# Shaping an antibody against a helix and loop of a regulatory protein

A glycine in a short loop between two helices is the most distinctive residue of this site: with no side chain, it leaves its backbone open to a partner. The target is a regulatory protein, possibly a single domain of it, and the binder is an antibody Fv.

Target sequence: MNTKKLKAAIIEQGYSIGQFAEIIDMDRSKFYRRLSRDGDTFTIAEVLSIKDKLNLTPKDVVDIFLP

Starting design: VH: EVQLVESGGGLVRPGRSLRLSCTVSGFGASLGNVSWVRQAPGKGLEWISFIRDKANGGTKEYAASVKGRFTISRDDSKNIAYLQMNSLKTEDTAVYYCTRARAIYDGSYFTGLSNVWGQGTTVTVSS VL: DIQMTQSPSSLSASVGDRVTITCRTSQDIYTELAWYQQKPGKAPKLLIFDASYLATGVPSRFSGSGSGTVFTLTISSLQPEDFAAYYCQQYDRYPWTFGQGTRLEIK

Co-folded model of the target and the binder:
């Protein structure tokens, strides 16, 4: 996964990384662990929540999660 | 290139009000997410307020030092963010900056972060 | 609130020197730390974000490192234009907070 692009998208929407974890109803430590594992442990439900909260297009999702 | 310009600073007496503006310009520019940061004479930087893009809920945040006295707002049709400063105190004397961050891409690849600041507007609160 | 403490508060150095500035945080902020440069009478300029990522247009002699509660900014070979104030900032949680600053002066 493109972790830096995801972090940049979160920051560009005006969230800190930790604040965004709360917005998608995820524990902060858990979210940071997913990011540190290059995102390969995100569930489909978590990816869909991220897509919804960041208003990502399907292309954005592919570019971030399926590079 | 995107540019930010602050305006509305001046000399006022304690207890009075001022309204600051932050204007965003540049081809295709939009207001985005805007922060206000101030710097008292000879002192460091202090973040004071933030407003998120309306597309992401338009939420507002304030530092404790200004909460209840300052109000941040936006007019996206004009690309202007405002800071309404009420009940001004001598401690509010500072240069006020607006700032925003933006990710930079080369196609799909993230290549960096650009952070733009205005040149600041001076607010002096003095009897 | 997360308190940010920079060290040293000021230092003098010569052109060509290697300089290191430290930022310590009162709580774990993971990597949500930025570094700024500010010259007298000018707005701050972003140097580093996410603890170690160089902002667009920043010279490669600037570098950042650290995570958790201890972070460093390093200038590998000081240039005349690098004499300025430097600030760390956390953006892990509101309120966002800055360090008190480090003044870098020419020797």
């Amino acid at each position: 996964m493109n972790t830096k692009k995801l972090k940049a998208a979160i920051i560009e929407q005006g969230y800190s990384i930790g604040q965004f974890a709360e917005i998608i109803d995820m524990d902060r430590s858990k979210f940071y662990r997913r990011l540190s594992r290059d995102g390969d442990t995100f569930t489909i439900a978590e990816v869909l929540s991220i897509k919804d909260k960041l208003n990502l297009t399907p292309k954005d999702v592919v570019d971030i999660f399926l590079p | 290139e995107v540019q930010l310009v602050e305006s509305g600073g001046g000399l006022v007496r304690p207890g009075r009000s001022l309204r600051l503006s932050c204007t965003v310009s540049g081809f295709g520019a939009s207001l985005g997410n805007v922060s206000w940061v101030r710097q008292a004479p000879g002192k460091g930087l202090e973040w004071i307020s933030f407003i998120r893009d309306k597309a992401n809920g338009g939420t507002k945040e304030y530092a404790a030092s200004v909460k209840g006295r300052f109000t941040i707002s936006r007019d996206d049709s004009k690309n202007i963010a405002y800071l309404q400063m009420n009940s001004l105190k001598t401690e509010d004397t500072a240069v006020y900056y607006c700032t925003r961050a933006r990710a930079i891409y080369d196609g799909s690849y993230f290549t960096g972060l650009s952070n733009v600041w205005g040149q600041g507007t001076t607010v002096t609160v003095s009897s | 609130d997360i308190q940010m403490t920079q060290s040293p508060s000021s230092l003098s150095a010569s052109v060509g020197d290697r300089v290191t500035i430290t930022c310590r945080t009162s709580q774990d902020i993971y990597t949500e730390l930025a570094w700024y440069q500010q010259k007298p009478g000018k707005a701050p300029k972003l140097l580093i974000f996410d603890a170690s990522y160089l902002a667009t247009g920043v010279p490669s002699r600037f570098s950042g490192s650290g995570s958790g509660t201890v972070f460093t900014l390093t200038i590998s070979s000081l240039q005349p234009e690098d004499f300025a104030a430097y600030y760390c900032q956390q953006y892990d949680r509101y309120p966002w907070t800055f360090g008190q600053g480090t003044r870098l002066e020419i020797k």

All structures and binding effects described here are computed, not measured. H: and L: mark heavy- and light-chain residues, numbered sequentially along each chain, and unprefixed residues belong to the target. Each variant is built from the current lead and compared with it.

## The third loops of both chains

L:Tyr91→Ala ranks far better than the starting design and becomes the current lead. The model cannot reliably place the starting antibody, whereas this one settles with L:Ala91 just grazing Ser16. The bulky ring may have kept CDR-L3 from approaching the target's loop.

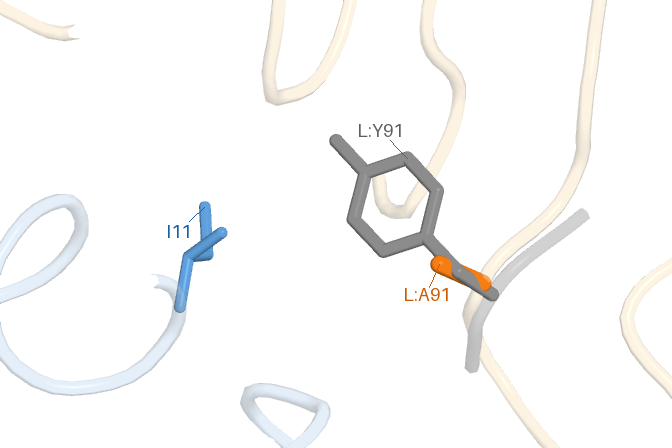
L:Tyr91→Ala is shown with the old side chain in gray, the new one in orange and target Ile11 in blue. Throughout, dashed lines are the polar contacts of just the one model drawn; the description keeps to bonds found in a majority of the models.

H:Arg102→Ser leaves predicted binding about the same, so the lead stays. Both side chains only brush Glu12, suggesting that arginine gains little from the nearby opposite charge.

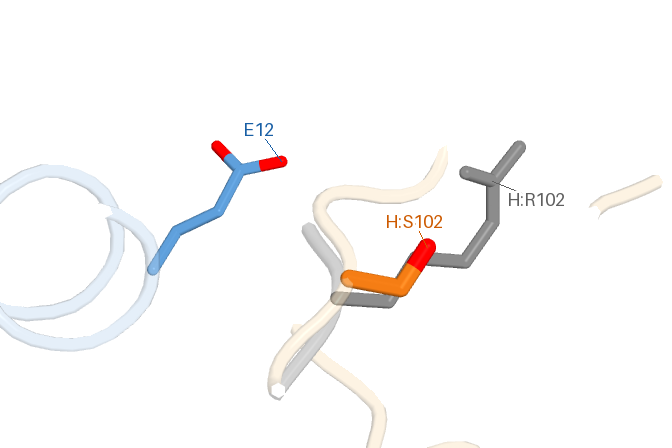
H:Arg102→Ser is shown beside target Glu12.

## The Gly14 loop and its flanks

H:Arg52→Lys/H:Ala101→Val/L:Leu54→Pro is far less likely to bind, by the model. In the lead, H:Arg52 hydrogen-bonds to the Gly14 backbone and lies against Tyr15, H:Ala101 meets Ile11, and L:Leu54 skims Lys4. The variant has no dependable placement, and any of the three changes could be responsible.

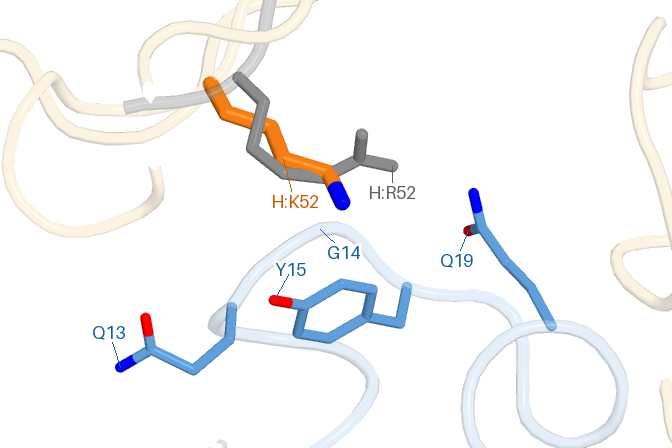
H:Arg52→Lys is shown with target Gln13, Gly14, Tyr15 and Gln19.

The modelled interface deteriorates with H:Gly112→Tyr/L:Tyr30→Phe/L:Phe49→Tyr. L:Phe30 keeps the contacts with Arg28 and Tyr32 and adds Ser29. However, framework position L:49 lets go of Lys4 and Ile11, and H:112 loses its faint touch on Lys4. The antibody shifts, gaining CDR-H2 contacts from Glu12 to Gly14 while losing others, so the cost is hard to localize.

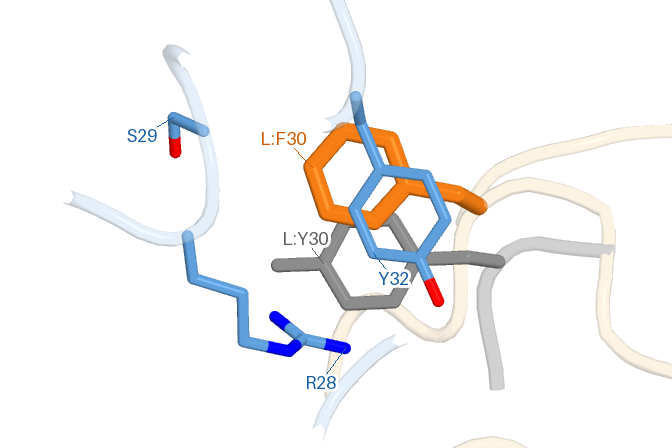
L:Tyr30→Phe is shown with target Arg28, Ser29 and Tyr32.

H:Arg52→Asn/H:Asn56→Gln ranks far worse. The original CDR-H2 pair hydrogen-bonds to the Gly14 backbone and to Gln13, respectively, and no convincing complex emerges without it. Both replacements can form hydrogen bonds, so reach and geometry probably matter beyond polarity.

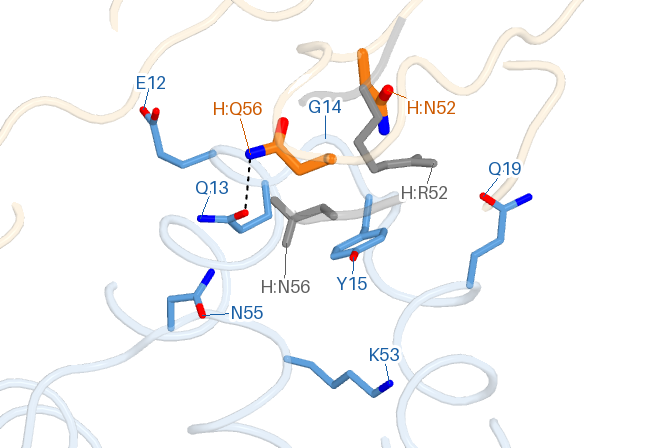
H:Arg52→Asn/H:Asn56→Gln is shown with target residues including Gln13, Gly14 and Tyr15.

## Backbone sites from Gly14 to Gly18

Predicted binding is far weaker for H:Tyr105→Asn/L:Glu32→Gln. H:Tyr105 hardly reaches Lys5, but L:Glu32 rests against Ser16 and Ile17 and hydrogen-bonds to Tyr32 and the backbone of Ile17 and Gly18. A carboxylate suits the free backbone NH groups at the start of a helix. Removing it may explain why the model cannot settle this variant, although the change is not isolated.

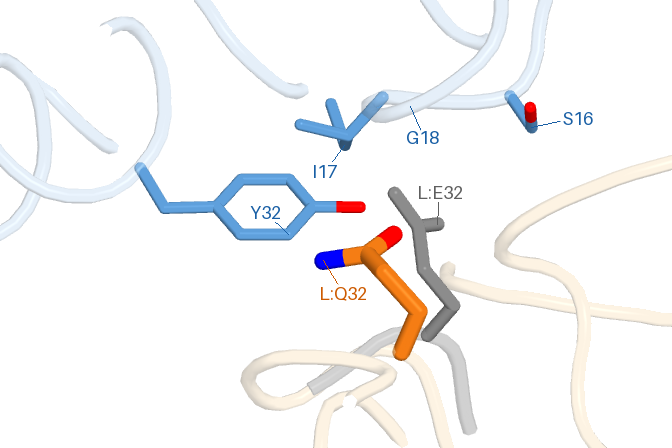
L:Glu32→Gln is shown with target Ser16, Ile17, Gly18 and Tyr32.

H:Asn33→Tyr/L:Glu32→Leu/L:Tyr94→Asn is expected to be a far weaker binder. In the lead, all three positions bond to target backbone: H:Asn33 at Glu12, L:Glu32 at Ile17 and Gly18, and L:Tyr94 at Gly14. Leucine's side chain cannot make such bonds, but without a trustworthy structure for the variant, its share of the loss is unknown.

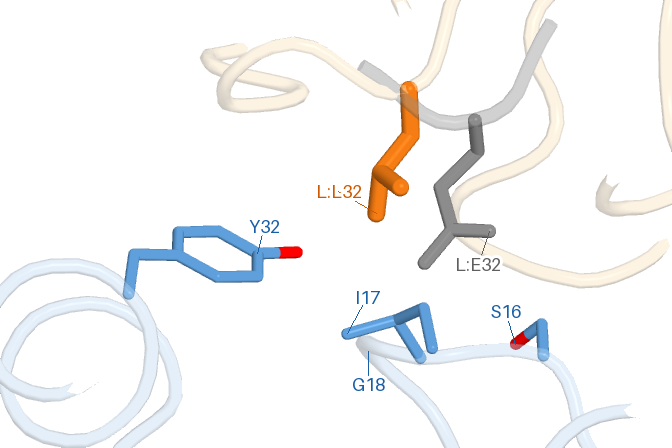
L:Glu32→Leu is shown with target Ser16, Ile17, Gly18 and Tyr32.

H:Tyr105→Gln/H:Leu113→Glu/L:Glu32→Ile also ranks far worse, with no reliable docking. Besides altering the marginal Lys5 contact, it puts a charge where H:Leu113 covers nonpolar Ala8 and Ile11, and a hydrocarbon where L:Glu32 accepts hydrogen bonds. Either mismatch could be costly.

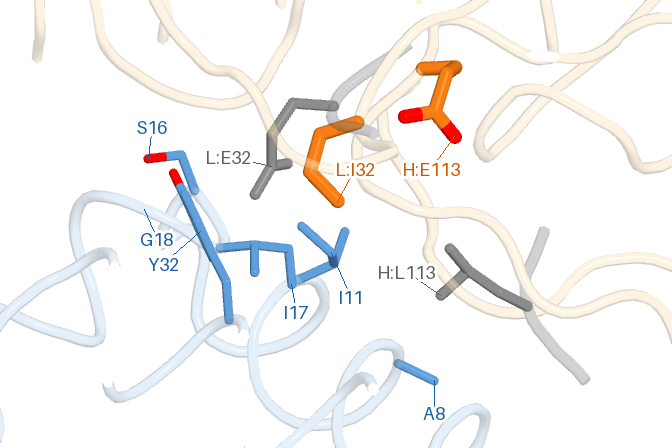
L:Glu32→Ile/H:Leu113→Glu is shown with target residues including Ala8, Ile11, Ile17 and Tyr32.

By the model, H:Arg52→His/L:Tyr53→Gly is less likely to bind. Histidine keeps the Gly14 backbone bond but leans on Gly14 instead of Tyr15, while glycine gives up the ring that lay against Lys4 and Lys7. New hydrogen bonds from H:Asn56 apparently do not offset the packing lost here and elsewhere.

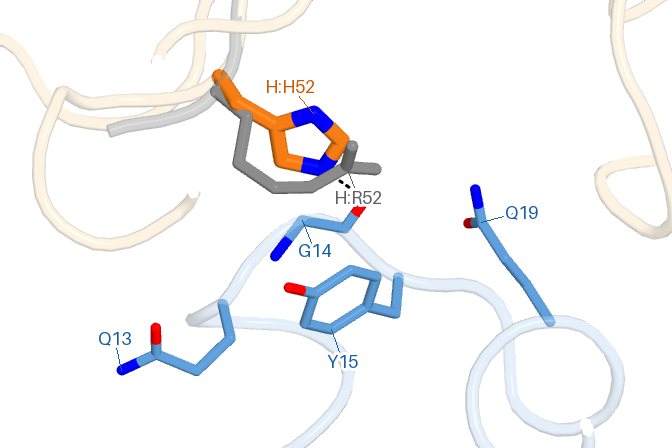
H:Arg52→His is shown with target Gln13, Gly14, Tyr15 and Gln19.

## The helix face from Lys4 to Ile11

The modelled interface improves with H:Ile104→Val/H:Phe110→Trp, and both changes enter the current lead. Neither residue at H:104 makes a lasting target contact. Tryptophan covers Lys4, Lys5 and Ala8, as phenylalanine does, while H:Ala101 loses Ile11. These contacts do not explain the gain, though the larger ring may fit the lysines' hydrocarbon stems better.

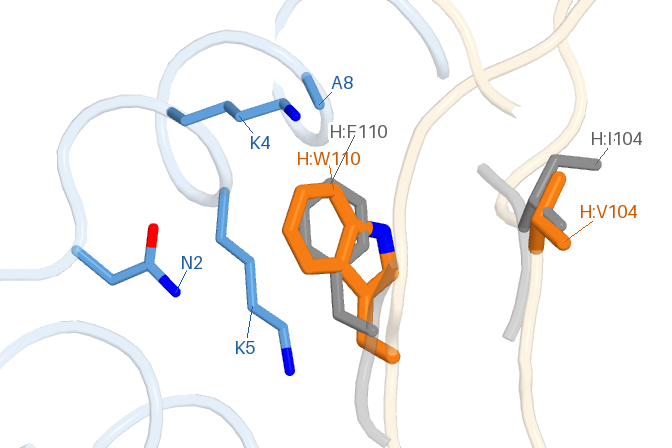
H:Ile104→Val/H:Phe110→Trp is shown with target Asn2, Lys4, Lys5 and Ala8.

H:Trp110→Gln makes predicted binding far weaker. Glutamine sustains none of the ring's contacts with Lys4, Lys5 and Ala8. This single change suggests that the patch needs a broad aromatic surface.

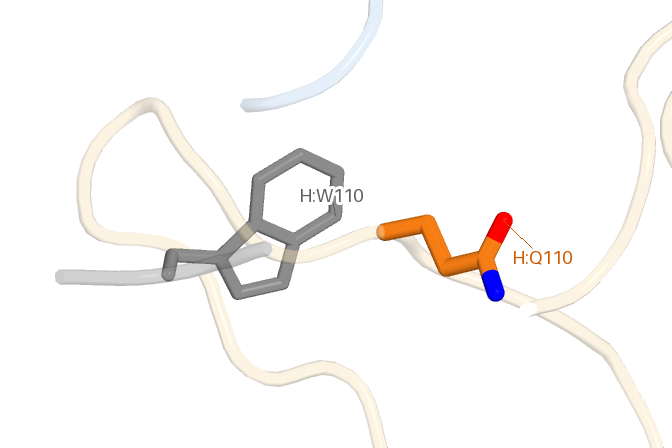
H:Trp110→Gln is shown with the previous binder superimposed on the new pose.

L:Phe49→Ile ranks far worse. Phenylalanine sits against Lys4, Ala8 and Ile11, whereas isoleucine makes no persistent contact. H:Leu113 also loses Ala8, and L:Glu32 loses Ser16 and its bond to the Ile17 backbone. Hydrophobicity alone seems insufficient, and the flat ring may help seat the wider interface.

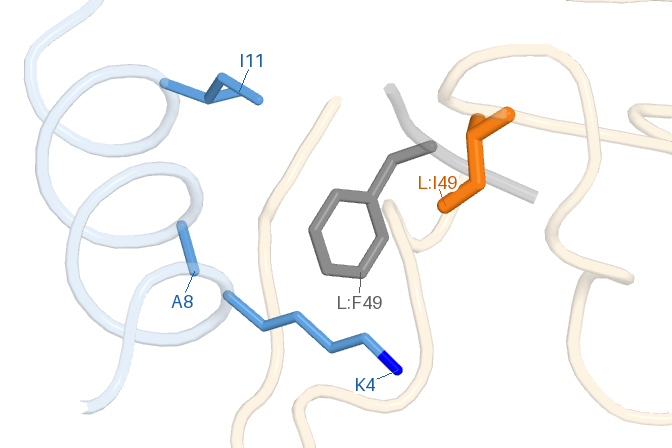
L:Phe49→Ile is shown with target Lys4, Ala8 and Ile11.

## The light chain's surface, from Arg28 to Ala8

H:Trp110→Tyr/L:Glu32→Asn is expected to be a weaker binder. Tyrosine retains Lys4, Lys5 and Ala8. Asparagine still bonds to Tyr32 and the Ile17 backbone, but lacks the packing, Gly18 bond and Arg28 salt bridge that glutamate has in this lead. The lost charge is a plausible cause, though the smaller ring may contribute.

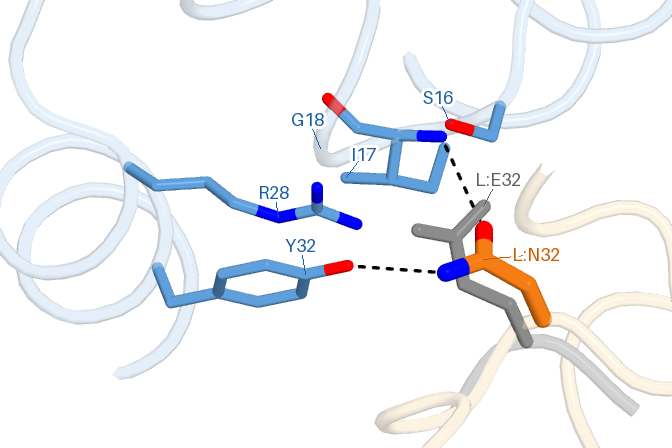
L:Glu32→Asn is shown with target Ser16, Ile17, Gly18, Arg28 and Tyr32.

Predicted binding is stronger with H:Ala101→Leu/L:Glu32→Asp/L:Tyr94→Asn, which becomes the current lead. Leucine reaches Ile11, where alanine touched Glu12. Aspartate keeps the Tyr32 hydrogen bond, gives up the backbone bonds and pairs with Lys7 instead of Arg28. L:Asn94 trades the Gly14 bond for bonds to Ser16 and Gln19. Elsewhere, L:Thr31 gains a bond to Lys7, while L:Phe49 loses Lys4 and Ile11.

No single change can take the credit. L:Tyr94→Asn also appears in an earlier, far worse variant, which shows how little a combined result says about one member.

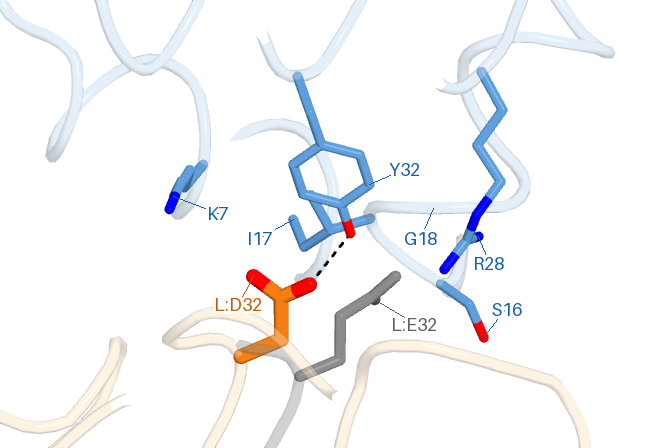
L:Glu32→Asp is shown with target residues including Lys7, Ile17, Arg28 and Tyr32.

L:Tyr30→Asp ranks worse. Like tyrosine, aspartate lies against Tyr32, and it adds a hydrogen bond there and a salt bridge with Arg28. However, L:Thr31 and L:Asp32 both lose their bonds to Lys7. An attractive local pairing seems to draw CDR-L1 out of a more useful arrangement.

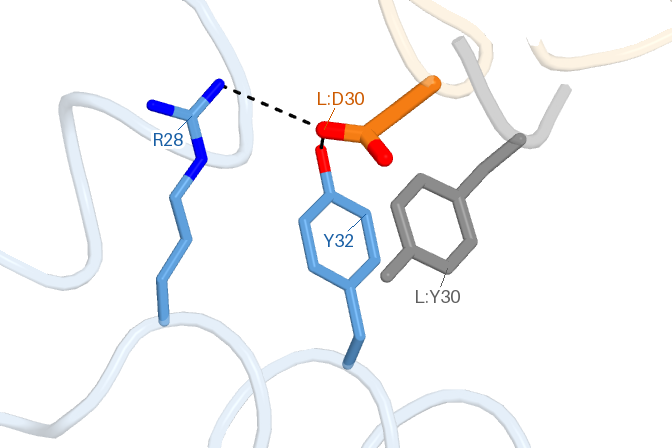
L:Tyr30→Asp is shown with target Arg28 and Tyr32.

With L:Phe49→Met, the modelled interface deteriorates. Both residues touch Ala8, so the contacts leave the result unexplained. A rigid ring may fill this space better than a flexible chain.

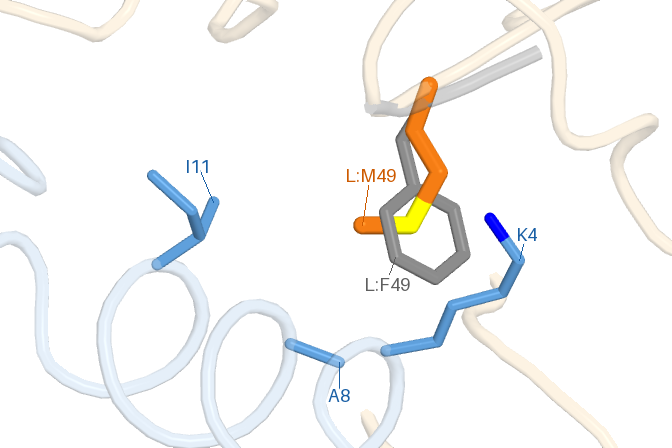
L:Phe49→Met is shown with target Lys4, Ala8 and Ile11.

## The whole interface

The best design overall carries H:Ala101→Leu/H:Ile104→Val/H:Phe110→Trp/L:Glu32→Asp/L:Tyr91→Ala/L:Tyr94→Asn. It ranks far better than the start, although confidence in its predicted interface is only moderate.

Final design: VH: EVQLVESGGGLVRPGRSLRLSCTVSGFGASLGNVSWVRQAPGKGLEWISFIRDKANGGTKEYAASVKGRFTISRDDSKNIAYLQMNSLKTEDTAVYYCTRLRAVYDGSYWTGLSNVWGQGTTVTVSS VL: DIQMTQSPSSLSASVGDRVTITCRTSQDIYTDLAWYQQKPGKAPKLLIFDASYLATGVPSRFSGSGSGTVFTLTISSLQPEDFAAYYCQQADRNPWTFGQGTRLEIK

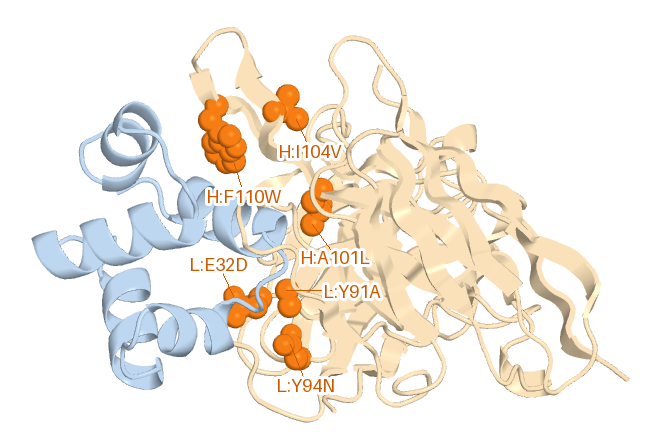
The final complex is shown with the target in pale blue, the binder in pale orange and the side chains changed from the start as orange spheres.

Along the helix from Lys4 to Ile11, the predictions favor aromatic and nonpolar cover. Single changes support tryptophan at H:110 over glutamine, and phenylalanine at L:49 over isoleucine or methionine. Leucines at H:101 and H:113 complete the patch, with support only from combined changes.

Around the Gly14 loop, they favor a small residue at L:91, where alanine's backbone bonds to that of Ile17. Polar partners surround it: H:Asn33, H:Arg52, H:Asn56 and L:Asn94.

Facing the basic residues, they favor well-placed acids: L:Asp32 with Lys7, L:Asp50 with Lys4 and Lys7, and L:Asp92 with Arg28, the latter two positions untested. Every variant that neutralizes L:32 or replaces H:Arg52 ranks lower, though always alongside other changes. The predictions therefore argue for keeping that acid and that arginine, and against bulk at L:91, charge over Ala8 and Ile11, or an Arg28 salt bridge gained at the expense of Lys7.